The target is an IPExxxVDY family protein from Flavobacteriales. Its binding site combines a helix bearing aromatic and basic side chains with neighboring loops and strands. The binder is a 65-residue minibinder.

Target sequence: MKTHHTLHCTQEYEFITLAINSHSRGYKLCWNLNKSLGLSFKMTDNHIISKELIFTRYEAKDDDGRSFNLLPNLSKKGYLIPSQSRINYFLLINNSNWDNIKDKFLSKLRAINDILLVRELDVEKIKNSDRLIIYDKKN

Starting binder sequence: LSEDFRDMSPEERKEVFKEAAEELKKESGGPVTVEEFVEFMQIFPPENDKSEFAKGLKILKKFNQ

A model of the two together, with the target as the first chain:
């Protein structure tokens, strides 16, 4: 038997995480993202970590069904990723073609007036990065 | 202010609409169009509640004066 179980259960690590610094509220940031990137971010179900850690979530999907999710790092009761308290937002990108588009995508983001800083995060090195996983509601 | 439009009071929603109108006017350099406002409102999905859209249009019209 030469079969191996390649269990790349890496859905937790198949998305790209961008750290965004912006002082804009989430809806204003989404408006500027929609204009600059041609996306359709809109509020959807909240991202819930616990009873007290509830975060507003904005989601956009493209024509290919790829998803983009914007999460604030700060809620009324605390941080999503406390070790990264200087980050204002996380932009989560479904990554089927990221390496080919990232330079252009990041250039567009950095040109947005409301965005002060954008950098790609290595989520495997960040405590609590499992909180960035958005579970798709199938049922 | 709450980040979730669905949990906002009428006063909070009014502030969101005013902020949106100010931002849109700054970008356009002129009166905010209905089309621009419709695009903004698509960020906030109050399902089947056209009354929020009508309230926003009233604020926008007043702001354009």
């Amino acid at each position: 038997m030469k079969t191996h179980h390649t269990l790349h259960c890496t859905q937790e690590y198949e998305f790209i995480t961008l750290a965004i610094n912006s002082h804009s509220r989430g809806y204003k940031l989404c408006w500027n993202l929609n204009k600059s990137l041609g996306l359709s971010f809109k509020m959807t179900d909240n991202h819930i970590i616990s009873k007290e850690l509830i975060f507003t979530r904005y989601e956009a999907k493209d024509d290919d069904g790829r998803s983009f999710n914007l999460l604030p790092n700060l809620s009324k009761k605390g941080y999503l990723i406390p070790s990264q308290s200087r980050i204002n937002y996380f932009l989560l990108i479904n990554n089927s073609n990221w390496d080919n588009i990232k330079d252009k995508f990041l250039s567009k983001l950095r040109a947005i007036n409301d965005i002060l800083l954008v950098r790609e995060l290595d989520v495997e090195k960040i405590k609590n990065s499992d909180r960035l996983i958005i579970y798709d509601k199938k049922n | 202010l709450s980040e979730d439009f669905r949990d906002m009071s009428p006063e909070e929603r009014k502030e969101v609409f005013k902020e949106a109108a100010e931002e849109l006017k700054k970008e356009s350099g002129g009166p905010v169009t209905v089309e621009e406002f419709v695009e903004f409102m698509q960020i906030f999905p109050p399902e089947n509640d056209k009354s929020e859209f009508a309230k926003g249009l009233k604020i926008l019209k007043k702001f354009n004066q």

All structures and binding outcomes described here are predictions drawn from modeled complexes, not measurements.

In the starting design, helix 2 of the binder lays Phe40, Ile43 and Phe44 across a surface formed by target Tyr27, Cys30, Trp31, Met43 and Tyr58. Helix 1 also meets the target's Tyr27 and Trp31, and pairs glutamates with its Lys28 and Lys35. The binder's N-terminal loop reaches target Arg25, Gly26 and Met43. All mutations are in the binder, and each variant is built on, and compared with, the best design so far.

## Variant 1: V34T

The V34T variant shows essentially unchanged predicted binding to the target. Position 34 lies in helix 2, and neither valine nor its polar counterpart threonine makes a lasting contact with the target. The added hydroxyl appears to offer the interface nothing, and the starting design is retained.

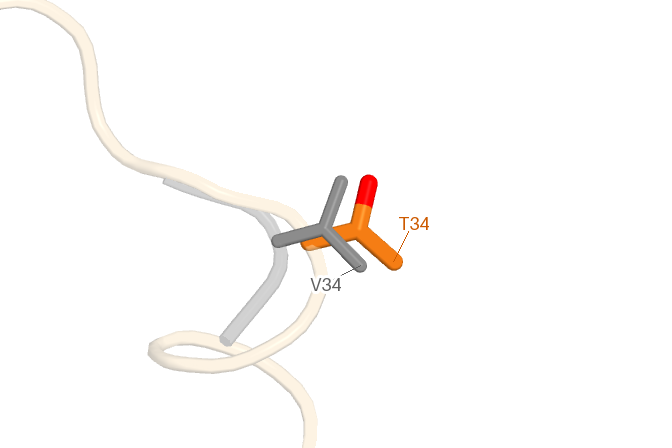
The V34T site, with the old side chain in gray and the new one in orange; target residues, blue in the close-ups, are too distant to appear here. The close-ups each come from a single predicted structure, whose polar contacts are dashed; some don't hold up in repeat predictions, and the text doesn't count them.

## Variant 2: F40W/Q42A

According to the structural model, F40W/Q42A increases binding to the target. In helix 2, Phe40 rests against target Tyr27 and Trp31, and the larger tryptophan also reaches Lys28. Position 42 only grazes target Lys42, whether it is glutamine or alanine. Elsewhere, binder Arg6 gains contact with target Met43, and binder Glu19 forms a salt bridge with Lys28. Because the mutations arrive together, neither can be credited alone. Both are carried forward.

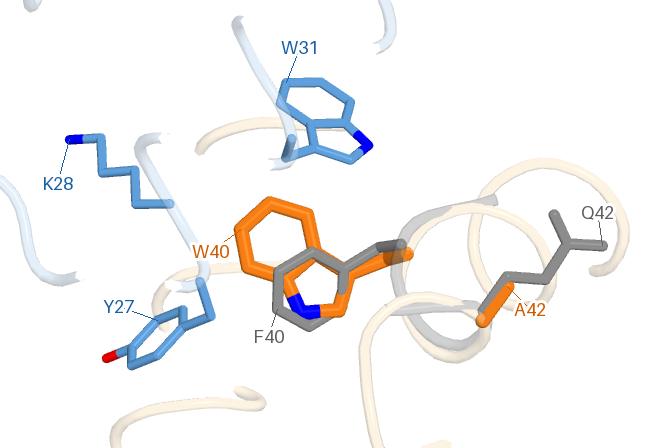
F40W/Q42A with target Tyr27, Lys28 and Trp31.

## Variant 3: M8L

M8L, within the binder's N-terminal loop, is predicted to disfavor binding. In the best design so far, Met8 lies against target Tyr27. Leucine loses that contact, perhaps because its branched side chain has less reach. Binder Glu19 also switches its salt bridge from target Lys28 to Arg25. Methionine is kept.

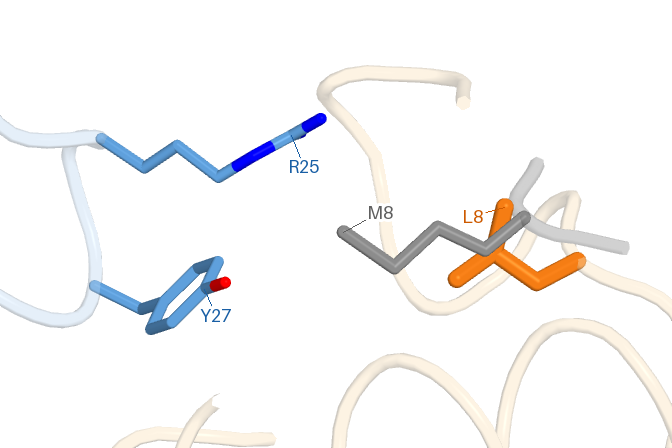
M8L with target Arg25 and Tyr27.

## Variant 4: F44W

For the F44W variant, the modeled interface binds far worse. Phe44, at the end of helix 2, touches target Tyr27 and Met43. With tryptophan there, the binder cannot be placed reliably on the target, so no new contacts can be read. A plausible inference is that the space is too small for an indole ring. Phe44 stays.

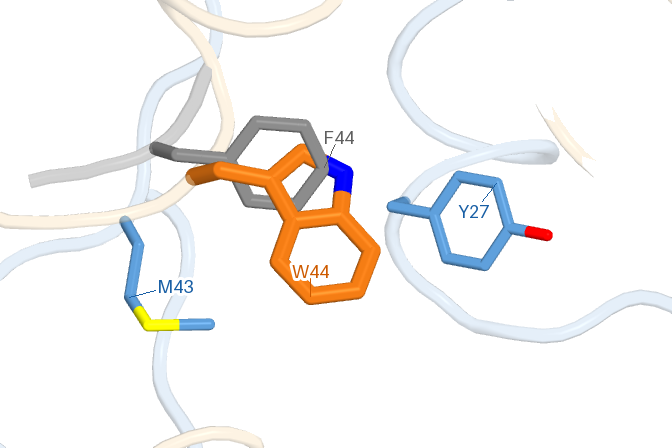
F44W with target Tyr27 and Met43.

## Variant 5: D4E

The D4E variant shows greatly reduced predicted binding. Asp4, in the N-terminal loop, forms a hydrogen bond with target Asn46, whereas the glutamate variant has no well-defined bound position. The mutation preserves the charge and adds only a methylene group, which suggests that the placement of the carboxylate matters. It is discarded.

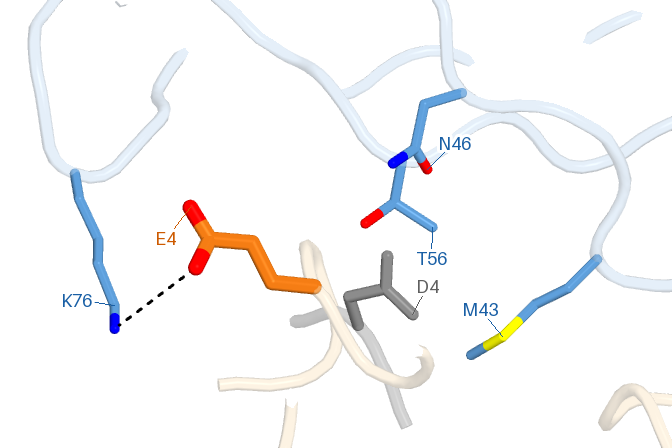
D4E with target Met43, Asn46, Thr56 and Lys76.

## Variant 6: E3I

According to the model, E3I sharply decreases binding. Binder Glu3 lies against target Arg25, hydrogen-bonds to the backbone of Gly26, and uses its own backbone to bond with Tyr58. Isoleucine yields no dependable complex. Its branched, nonpolar side chain cannot accept hydrogen bonds and probably suits this loop position beside an arginine poorly. Glu3 remains.

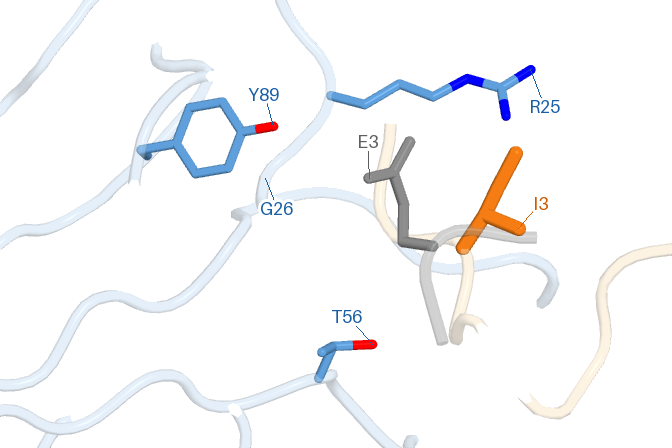
E3I with target Arg25, Gly26, Thr56 and Tyr89.

## Variant 7: V16I

V16I, within helix 1, disfavors binding in the model. Valine and isoleucine both touch target Tyr27, so the contacts do not explain the loss. The extra methylene may simply be awkward in a space that valine already fills. Val16 is retained.

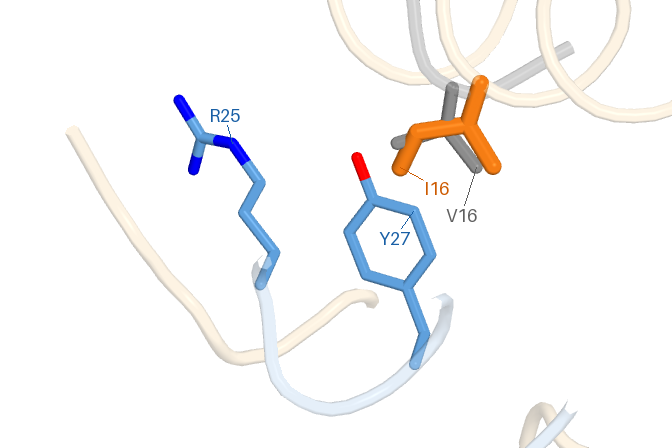
V16I with target Arg25 and Tyr27.

## Variant 8: F5I

For the F5I variant, the interface is predicted to bind much worse. Phe5, in the N-terminal loop, leans on target Met43, and with isoleucine the binder's placement becomes uncertain. Hydrophobicity alone appears insufficient. The flat ring may help shape the loop in a way that a branched chain cannot. The mutation is dropped.

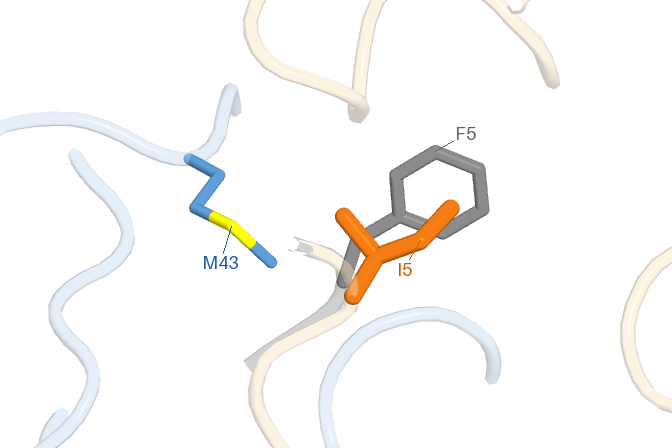
F5I with target Met43.

## Variant 9: L1E/F44H

The L1E/F44H variant shows a large fall in computed binding. Beforehand, the binder's terminal Leu1 touches target Arg25, and Phe44 touches target Tyr27 and Met43. Afterward, no reliable arrangement emerges. Glutamate could in principle pair with arginine, but both mutations trade nonpolar surface for polar groups, and either could be responsible. Neither is kept.

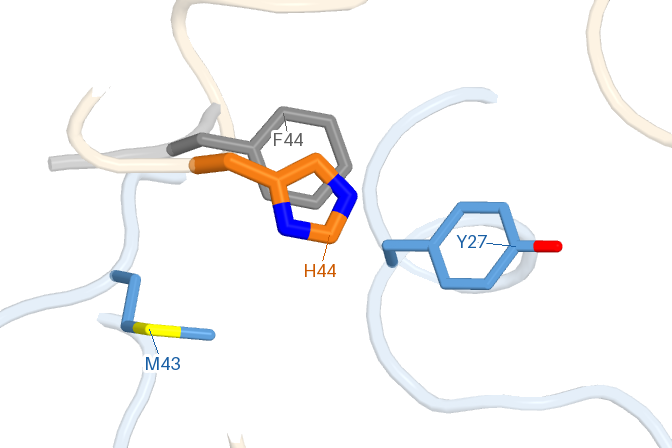
The F44H mutation with target Tyr27 and Met43.

## Variant 10: F44L

According to the structural model, F44L leaves binding largely unaffected. Leucine keeps the contact with target Tyr27 but not with Met43. Binder Glu27 gains a salt bridge to target Lys35, while binder Asp4, Phe5 and Glu19 lose their respective links to target Asn46, Met43 and Lys28. An aromatic ring thus seems dispensable at position 44. With no net gain, Phe44 stays.

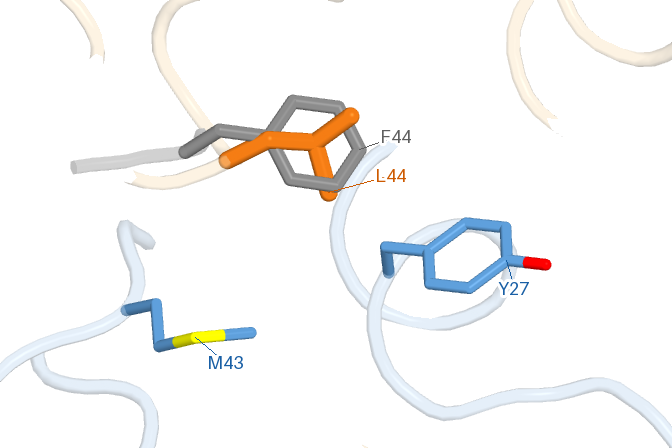
F44L with target Tyr27 and Met43.

## Variant 11: D4E/F5M

D4E/F5M, within the N-terminal loop, is predicted to disfavor binding strongly. The original residues contact target Asn46 and Met43, respectively, but the double mutant gives no trustworthy complex. D4E was already damaging alone, so methionine evidently fails to rescue it, and the effect of F5M itself remains unknown. Both are discarded.

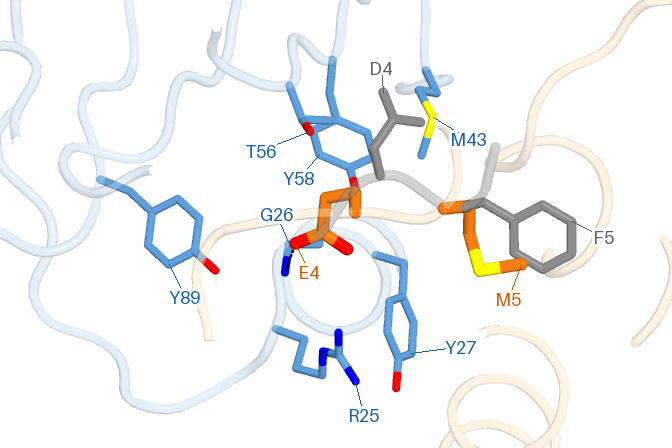
D4E/F5M with surrounding target residues, including Arg25, Tyr27, Met43 and Thr56.

## Variant 12: P45L

For the P45L variant, the modeled interface binds better. Pro45, in the loop after helix 2, touches target Met43, yet leucine makes no persistent target contact. Binder Glu27 gains a salt bridge to target Lys35, while binder Asp4, Phe5 and Trp40 lose their respective contacts with target Asn46, Met43 and Tyr27.

The benefit is presumably indirect. Proline restricts the backbone, and removing it may let the binder settle differently, although the contacts alone do not establish this. P45L joins F40W/Q42A in the best design so far.

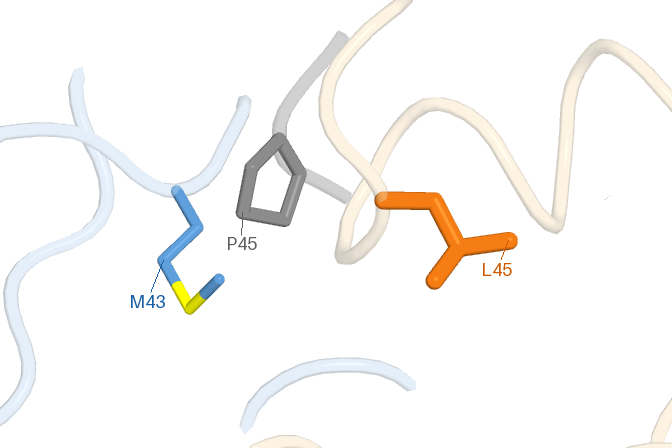
P45L with target Met43.

## Variant 13: I43V

The I43V variant shows much weaker predicted binding. Ile43, in helix 2, nestles among target Tyr27, Cys30, Trp31 and Tyr58 and makes a backbone-to-backbone hydrogen bond with target Met43. Valine, one carbon smaller, preserves all of these except the Cys30 contact. Binder Glu23 and Trp40 also stop packing against target Lys28, and binder Glu27 loses a hydrogen bond to Trp31. Underfilling this pocket seems to loosen the surrounding interface, and Ile43 is retained.

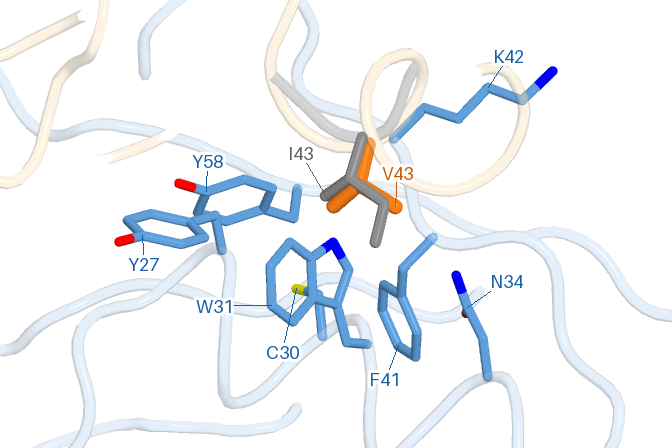
I43V with surrounding target residues, including Tyr27, Cys30, Trp31 and Tyr58.

## Variant 14: E3D/M8L

According to the model, E3D/M8L leaves binding about the same. By this stage, loop residues Glu3 and Met8 only brush target Arg25 and Tyr27, respectively. Asp3 sits against Arg25, bonds to the backbone of target Gly26, and bonds through its own backbone to target Tyr58. Leu8 has no stable target contact. Aspartate may offset the earlier cost of M8L, or Met8 may now matter less. The pair is not carried forward.

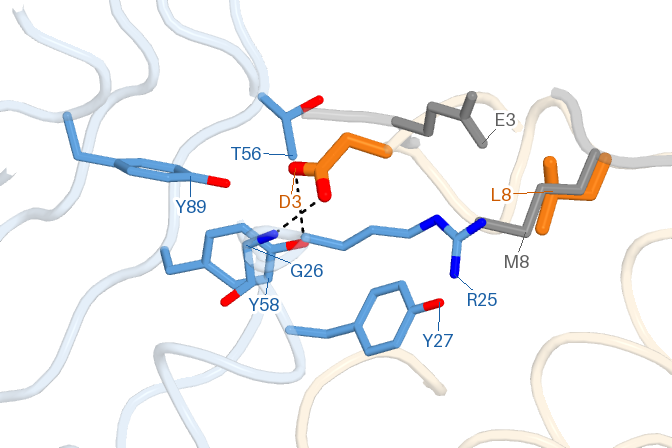
E3D/M8L with nearby target residues, including Arg25, Gly26, Tyr27 and Tyr58.

## Variant 15: D4K

D4K, within the N-terminal loop, heavily disfavors computed binding. Asp4 now hydrogen-bonds to target Thr56, and the lysine variant has no clear docking position. Lysine is longer and reverses the charge. Since glutamate also fares badly, the likeliest reading is that this position needs the short reach of aspartate, whatever the role of charge. Asp4 stays.

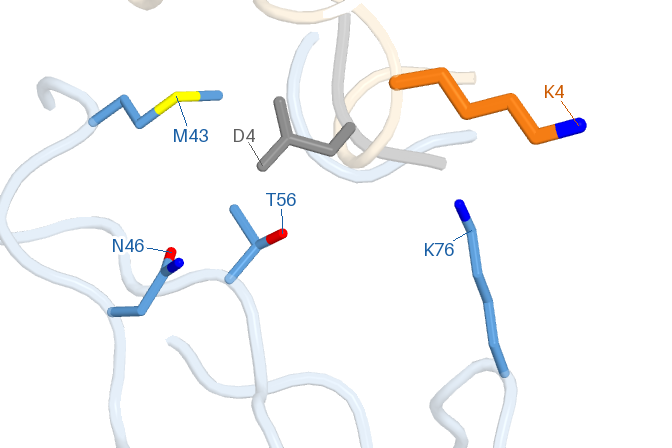
D4K with target Met43, Asn46, Thr56 and Lys76.

## Variant 16: W40F

For the W40F variant, the interface is predicted to bind better. Trp40 in helix 2 now touches target Lys28 and Trp31, whereas the restored phenylalanine touches Tyr27 and Trp31. In this background, the smaller ring may fit the two aromatic residues more comfortably. The result hints that Q42A contributed to the earlier gain, but does not prove it, because P45L has intervened. The reversion is kept, leaving Q42A/P45L.

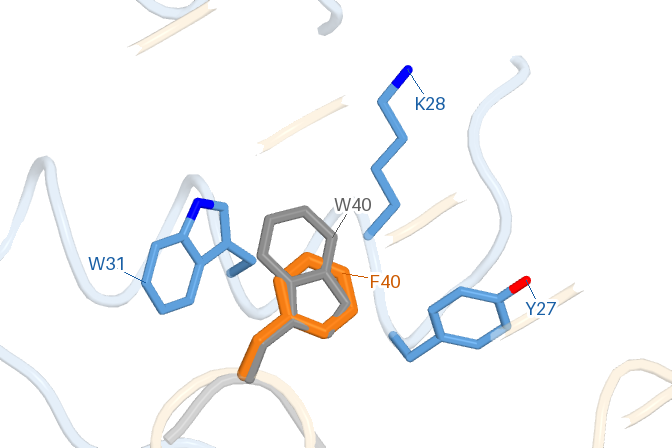
W40F with target Tyr27, Lys28 and Trp31.

## Variant 17: A20V

The A20V variant shows improved predicted binding. Neither alanine nor valine at this helix 1 position makes sustained contact with the target. However, binder Glu27 now packs against target Lys35, and binder Phe40 reaches target Lys28. The larger side chain may fill space within the binder and adjust how its helices meet the site. A20V is carried forward.

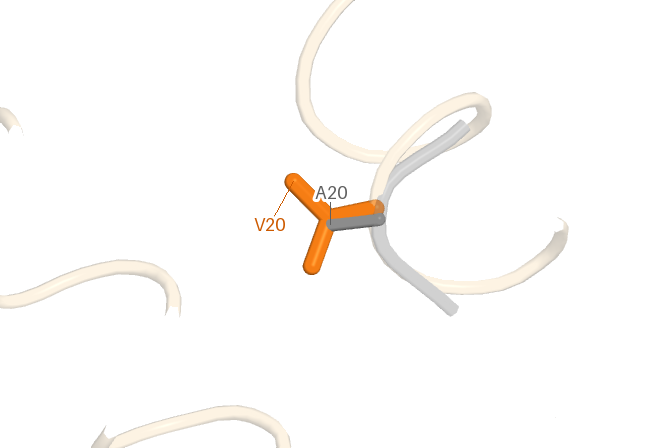
The A20V site, with no target residue near enough to be drawn.

## Variant 18: E27I/F44V

According to the structural model, E27I/F44V greatly decreases binding. Glu27 in helix 1 lies against target Trp31 and Lys35, with a hydrogen bond to the first and a salt bridge to the second. Isoleucine keeps none of these. Val44 retains the contact that Phe44 makes with target Tyr27 and adds Met43. Binder Glu19 loses its hydrogen bond to Tyr27, and binder Glu39 and Phe40 lose contact with target Trp31 and Lys28, respectively. Removal of the carboxylate is a plausible cause, but neither mutation is tested alone. Both are rejected.

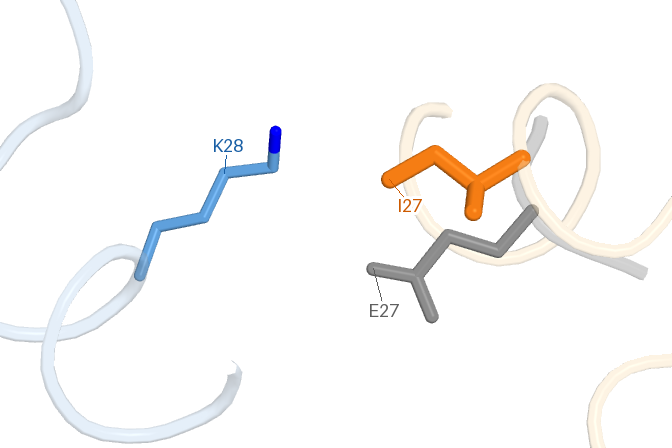
E27I with target Lys28, with the previous binder superimposed on the new pose.

## What the target wants from a binder

The best design overall is variant 17, which carries A20V/Q42A/P45L and is predicted to bind far better than the starting design.

Final binder sequence: LSEDFRDMSPEERKEVFKEVAEELKKESGGPVTVEEFVEFMAIFLPENDKSEFAKGLKILKKFNQ

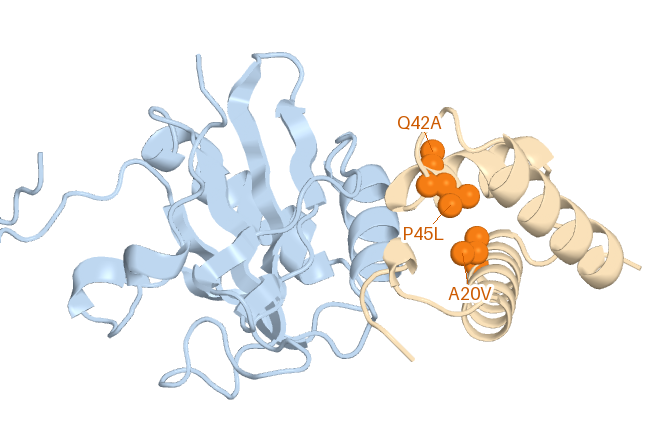
The final complex, with the target in pale blue, the binder in pale orange and the side chains that differ from the start as orange spheres.

The predictions favor a closely fitted hydrophobic center around target Tyr27 and Trp31. On the binder, this means isoleucine at 43, long enough to reach target Cys30, phenylalanine at 40 in the final background, and valine at 16, with Leu24 alongside. Position 44 accepts phenylalanine or leucine. Small changes in size can be costly, so valine at 43, isoleucine at 16 and tryptophan at 44 are best avoided.

Around that center, the favored design places acidic side chains against the target's basic and polar groups. Binder Glu3, Glu23, Glu27 and Glu47 pair with target Arg25, Lys28, Lys35 and Lys42, respectively, and binder Glu19 hydrogen-bonds to target Tyr27. In the N-terminal loop, where Arg6 also bonds to target Thr44 and Asn46, the predictions favor an acidic residue over isoleucine at 3, aspartate over glutamate or lysine at 4, and keeping Phe5 and Met8.

Finally, the predictions favor valine at 20 and leucine at 45, with alanine at 42 retained but never tested alone. None of these holds a steady contact with the target, which suggests that gains at this site come from preserving the contact residues and adjusting the framework that presents them.